Designing a minibinder against DNA polymerase beta

The binder covers a mixed surface of a bacterial DNA polymerase beta: an arginine-rich helix, a strand bearing aspartate and hydrophobic side chains, and a neighbouring patch of valine, leucine and histidine.

Target sequence: MKEFDTTNNKILDELVRRILKVVKPKRLILFGSAARGEMNSESDLDILVVMPDGIHRRRTAQTIYRSLTGLGMAKDIIVVTETDVKEHGANTSLVLYPALREGKELYYATG

Starting binder, 81 residues: QSLEEIDRELLEILKKKEGVEFPKGGGDPDFYIKNPSEKEAKEILRIIREFAKEKGVEDYYIQDFQFNFPYKYRKLFKRKQ

Every structure and outcome here is computed, and none is measured. Each step mutates the baseline, the best binder so far.

Step 1. Problem: What happens with D7N, in the first helix, and R79Q, near the C-terminus? Solution: Predicted affinity decreases sharply. D7 ordinarily hydrogen-bonds to target H56 and pairs with R58, while binder R79 pairs with target D76. Both charges disappear, and the variant cannot be placed reliably.

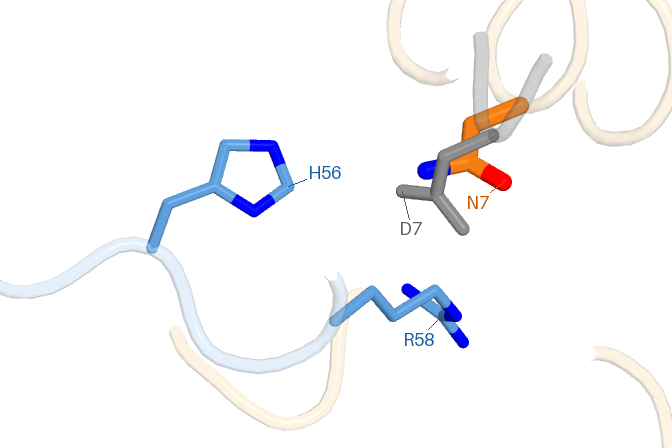
D7N near target H56 and R58, with the old side chain gray, the new one orange and target residues blue. Each close-up shows one of several predicted models, with close polar atoms joined by dashes; the description keeps to bonds found in a majority of the models.

Step 2. Problem: How do D30P and I33P, in the second strand, fare with F65L and F67L, in the third helix? Solution: They are predicted to impair binding severely. No dependable complex emerges. Prolines may disrupt the strand, D30P forfeits salt bridges to target R57 and R58, and the leucines shrink two interface side chains.

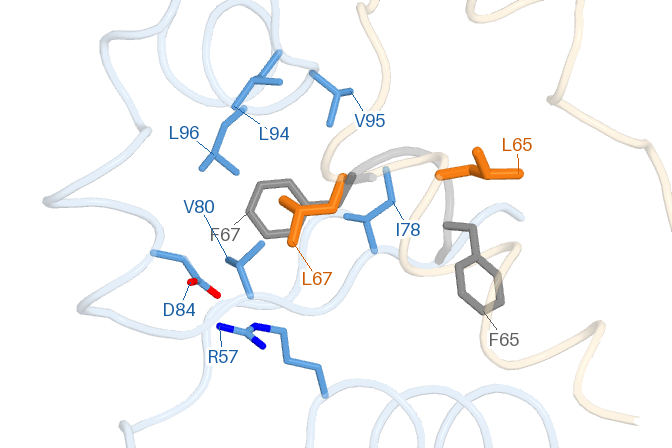
F67L and F65L near target R57, I78, V80 and L96.

Step 3. Problem: What follows from E4R, in the first helix, and K78Y, in the tail? Solution: The variant is expected to be a much weaker binder. Its position is uncertain. Binder K78 only grazes target E42, but E4 pairs with target R59, so repulsion between arginines is a plausible cause.

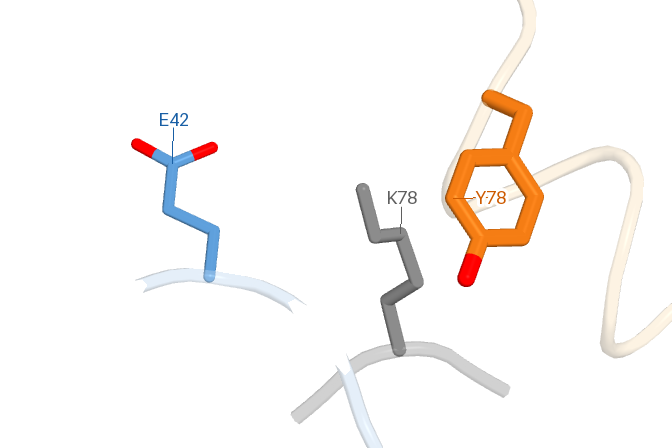
K78Y near target E42, overlaid on the baseline complex.

Step 4. Problem: What does the loop mutation D28N do? Solution: Predicted affinity increases. D28 pairs with target R57 but also lies near the negative D84. Asparagine gives up the salt bridge and hydrogen-bonds to D84, apparently a worthwhile exchange of repulsion for attraction. This becomes the baseline.

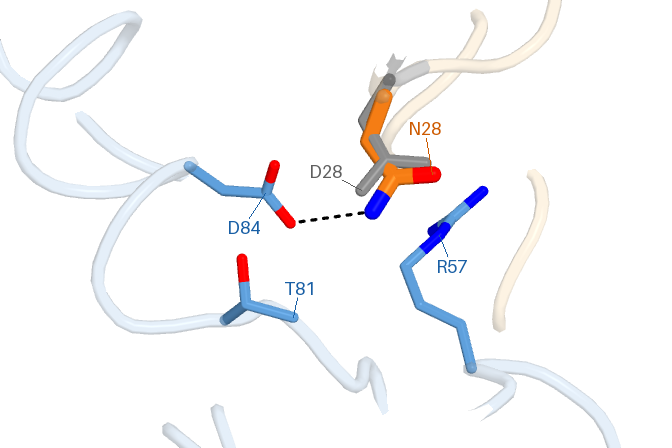
D28N near target R57, T81 and D84.

Step 5. Problem: What about L3E, in the first helix, with F67W? Solution: The pair is expected to reduce affinity greatly. L3 lies against target R58, R59 and Q62, whereas glutamate turns toward H56 and R59. Tryptophan loses target V95, and binder D64 loses its hydrogen bond to the target V79 backbone. Either mutation could be responsible.

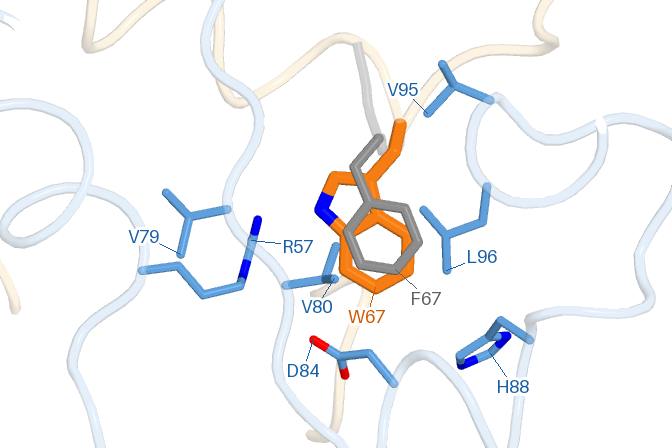
F67W near target V80, H88, V95 and L96.

Step 6. Problem: And if F67W accompanies D7E? Solution: This is predicted to diminish binding. The longer acid keeps its hydrogen bond to target H56 but no longer forms the R58 salt bridge, suggesting that reach matters alongside charge. Tryptophan adds contact with target I78.

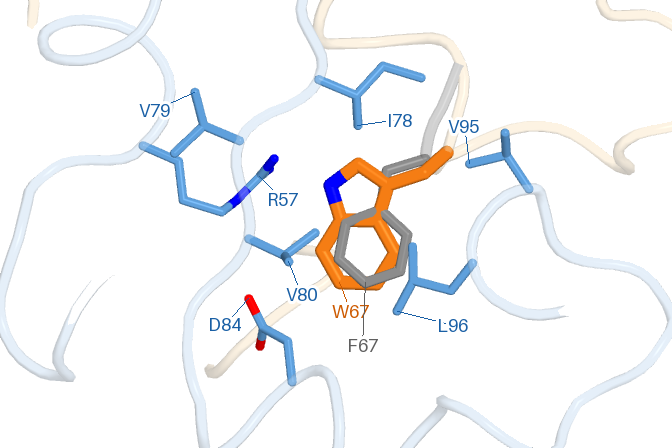
F67W near target I78, V80, V95 and L96.

Step 7. Problem: How does the binder respond to L3I with R79Q? Solution: Predicted affinity is essentially unchanged. Isoleucine covers the same target residues as leucine. Q79 abandons salt bridges to target D44 and D76 without evident cost, which points toward D7N as the trouble in step 1. The baseline stays.

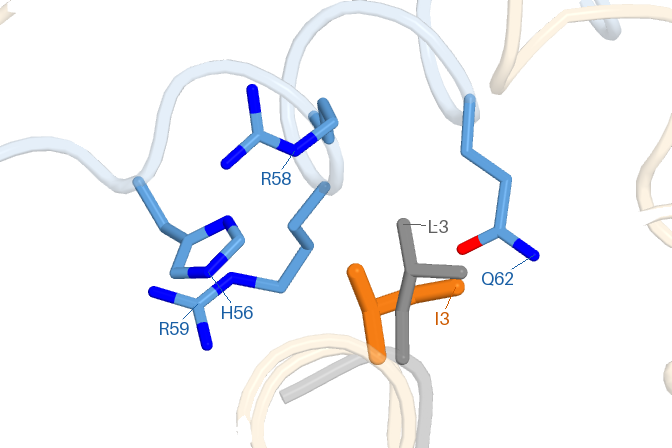
L3I near target R58, R59 and Q62.

Step 8. Problem: What results from P23I in the first strand, N28S and Y71S in loops, and D64N in the third helix? Solution: Predicted affinity decreases. I23 makes no lasting contact, and S28 loses the hydrogen bond to target D84. N64 keeps its bond to the target V79 backbone but cannot form salt bridges with R57 and R58. S71 retains backbone bonding to target S93 while losing L94 and P98. Several losses may contribute.

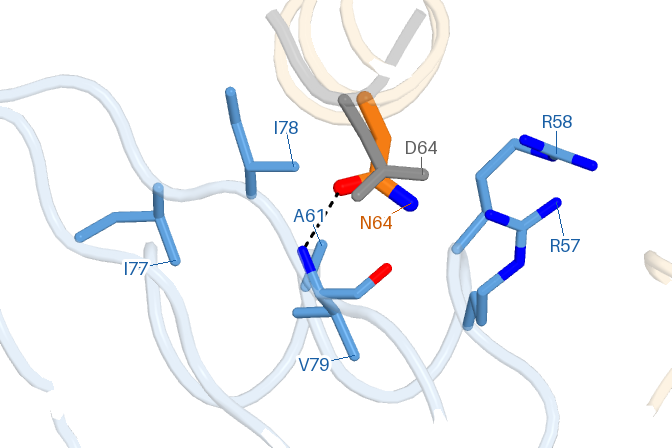
D64N near target R57, R58 and V79.

Step 9. Problem: What does F67W do alone? Solution: It is expected to reduce affinity. The larger ring gains target I78 and L94 but loses V95, and binder N28 no longer rests against target R57. In this setting, extra bulk seems to disturb the fit.

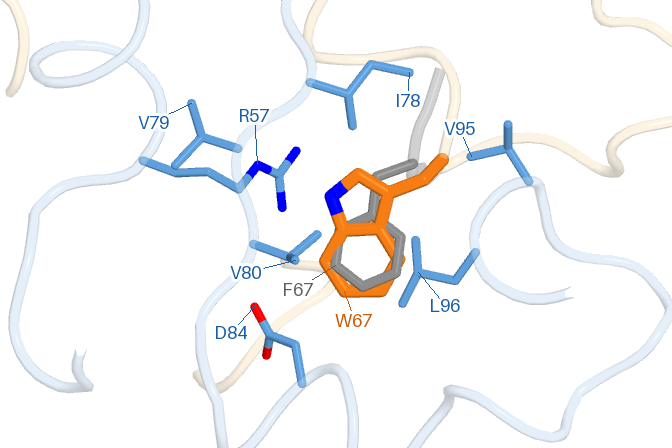
F67W near target R57, I78, V80 and V95.

Step 10. Problem: How do N28D, D64N, F65N and Y71S act together? Solution: They are predicted to impair binding greatly. The binder shifts, with D28 now pairing with target R57 and R58, while N64 loses both those salt bridges and its bond to the target V79 backbone. N65 exchanges ring packing on target R58 for a hydrogen bond, and S71 again loses target L94 and P98. The new polar contacts apparently cannot compensate.

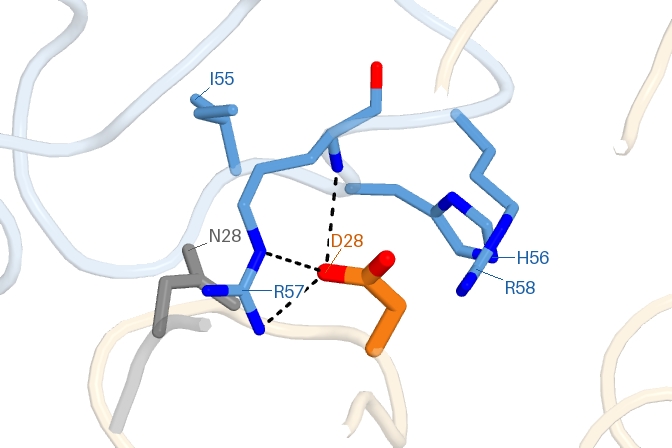
N28D near target H56, R57 and R58, with the old binder overlaid on the new pose.

Step 11. Problem: What comes of L3Y with D64V? Solution: A much weaker binder is expected. Tyrosine touches the same target residues as leucine. Valine rests against target R58, A61 and Y65, but sacrifices the salt bridges and the V79 backbone hydrogen bond, probably leaving polar groups unsatisfied.

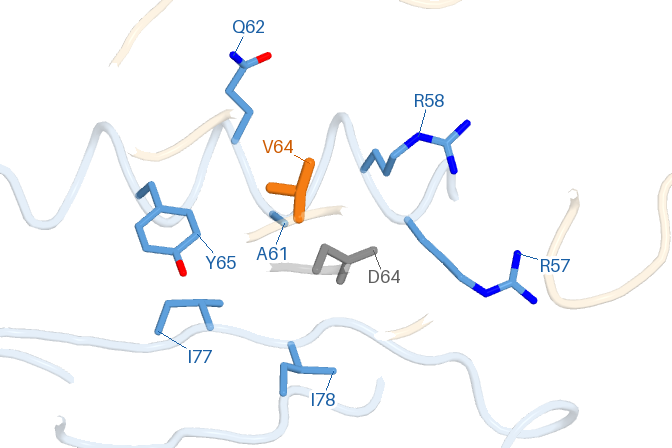
D64V near target R57, R58, A61 and Y65.

Step 12. Problem: What happens with the strand mutations P23I and Y32L plus D64Q and F67W? Solution: The combination is predicted to boost binding. I23 brushes the target, and L32 meets target H88 and L94, where tyrosine made no lasting contact. Q64 gives up the salt bridges but keeps the target V79 backbone bond and packs against I78 and V79; W67 also reaches I78. Binder G26 and N28 form backbone bonds with target G54 and I55, as N28 leaves D84. Since F67W alone is unfavorable, context appears to matter. All four mutations enter the baseline.

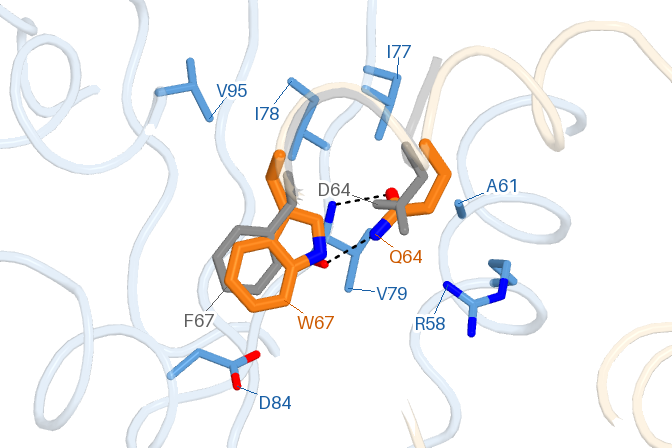
F67W and D64Q near target R58, I78, V79 and D84.

Step 13. Problem: What about L3E with the loop mutation E58K? Solution: Predicted affinity falls steeply. E3 gains a salt bridge to target R58 but loses leucine's packing on R59 and Q62. Binder E58 skims target Y65 and R66, whereas lysine makes no lasting contact and may be repelled by the arginine.

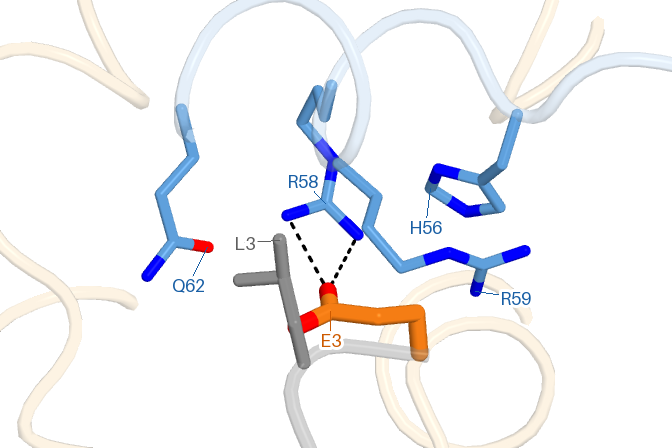
L3E near target R58, R59 and Q62.

Step 14. Problem: How do D7F and L32N fare? Solution: They are expected to reduce affinity substantially. Phenylalanine touches target R58 but supplies neither its salt bridge nor the H56 hydrogen bond. N32 loses target H88 and L94, so a polar anchor and a hydrophobic contact vanish together.

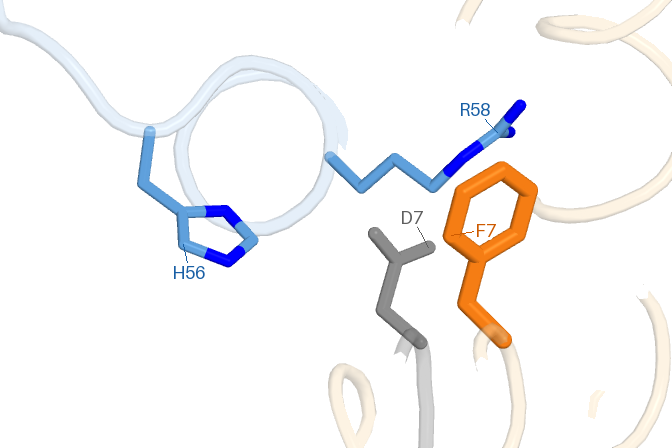
D7F near target H56 and R58.

Step 15. Problem: What follows from L3F with the loop mutation R74M? Solution: Binding is predicted to diminish drastically. The variant finds no reliable placement. Methionine cannot reproduce R74's salt bridge to target D46, and phenylalanine may crowd target R59 and Q62, but these explanations remain inseparable.

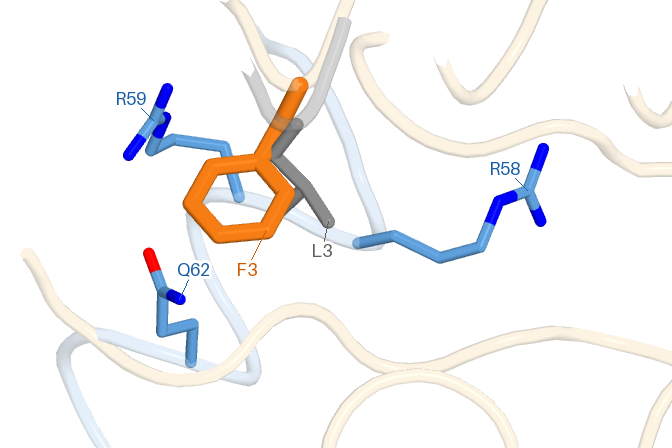
L3F near target R58, R59 and Q62, overlaid on the baseline complex.

Step 16. Problem: What does L3E do alone? Solution: It is predicted to impair binding. Glutamate hydrogen-bonds to the target R59 backbone but loses Q62, and binder D7, Y60 and Q66 each lose a packing contact. Despite the nearby arginines, this position seems to prefer an aliphatic side chain.

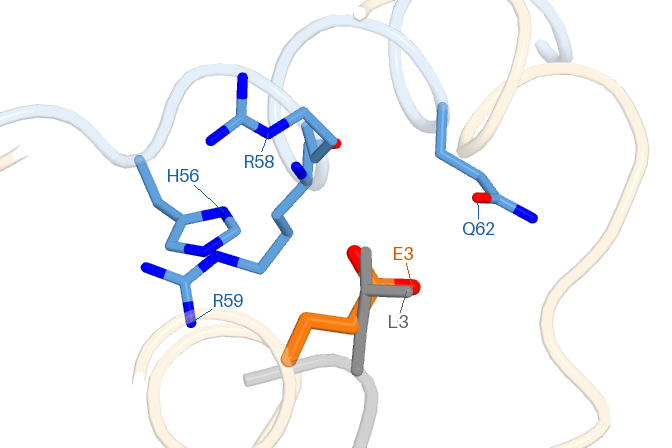
L3E near target R58, R59 and Q62.

Step 17. Problem: What is the effect of E4D with I33L? Solution: The pair is expected to enhance affinity. The shorter acid keeps the salt bridge to target R59 but stops touching H56, and neither residue at binder position 33 holds contact with the target. These contacts do not explain the gain. Both mutations are kept.

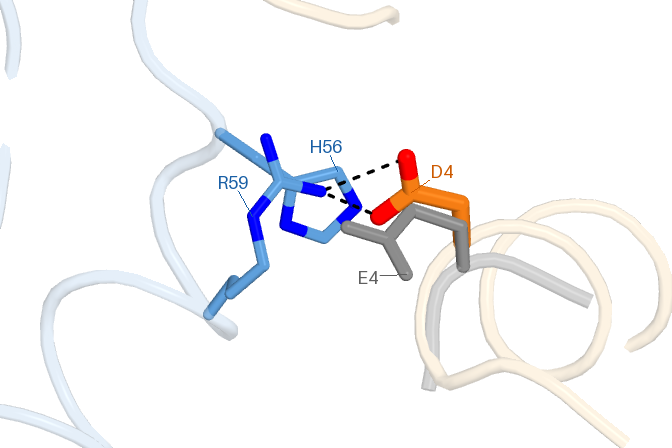
E4D near target H56 and R59.

The best design, from step 17, carries E4D, P23I, D28N, Y32L, I33L, D64Q and F67W. It is predicted to bind far more strongly than the start, with a confidently modelled interface.

Final sequence: QSLDEIDRELLEILKKKEGVEFIKGGGNPDFLLKNPSEKEAKEILRIIREFAKEKGVEDYYIQQFQWNFPYKYRKLFKRKQ

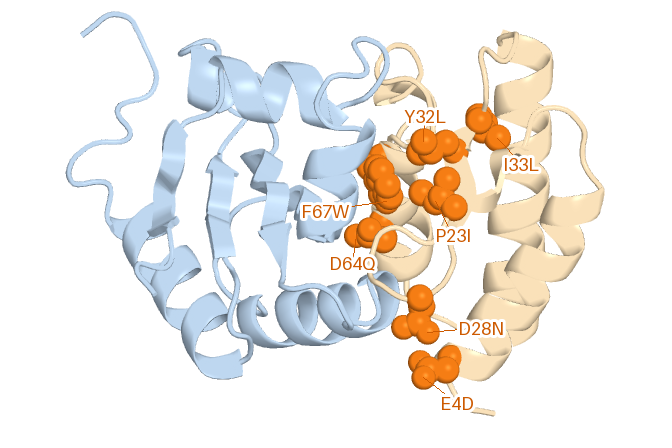
The final complex, with the target pale blue, the binder pale orange and side chains that differ from the start as orange spheres.

What does this target want? The predictions favor acids at binder positions 4, 7 and 30, facing target R57, R58 and R59, with aspartate at 7 also bonding to H56. They favor leucine or isoleucine at 3, a neutral amide at 28, and a polar side chain at 64, where the binder bonds to the target V79 backbone. Binder L32, an aromatic ring at 67 and Y71 cover the hydrophobic surface around target I78, V80, L94, V95 and L96, though tryptophan at 67 succeeds only alongside other mutations. Binder R74 complements target D46 and D76, while R79 appears dispensable.

The predictions argue against glutamate at binder position 3 and aspartate at 28 when it lies beside target D84. More tentatively, since these changes come in groups, they discourage positive charges facing the target's arginines, prolines in the second strand, and replacing hydrophobic contacts with small polar residues.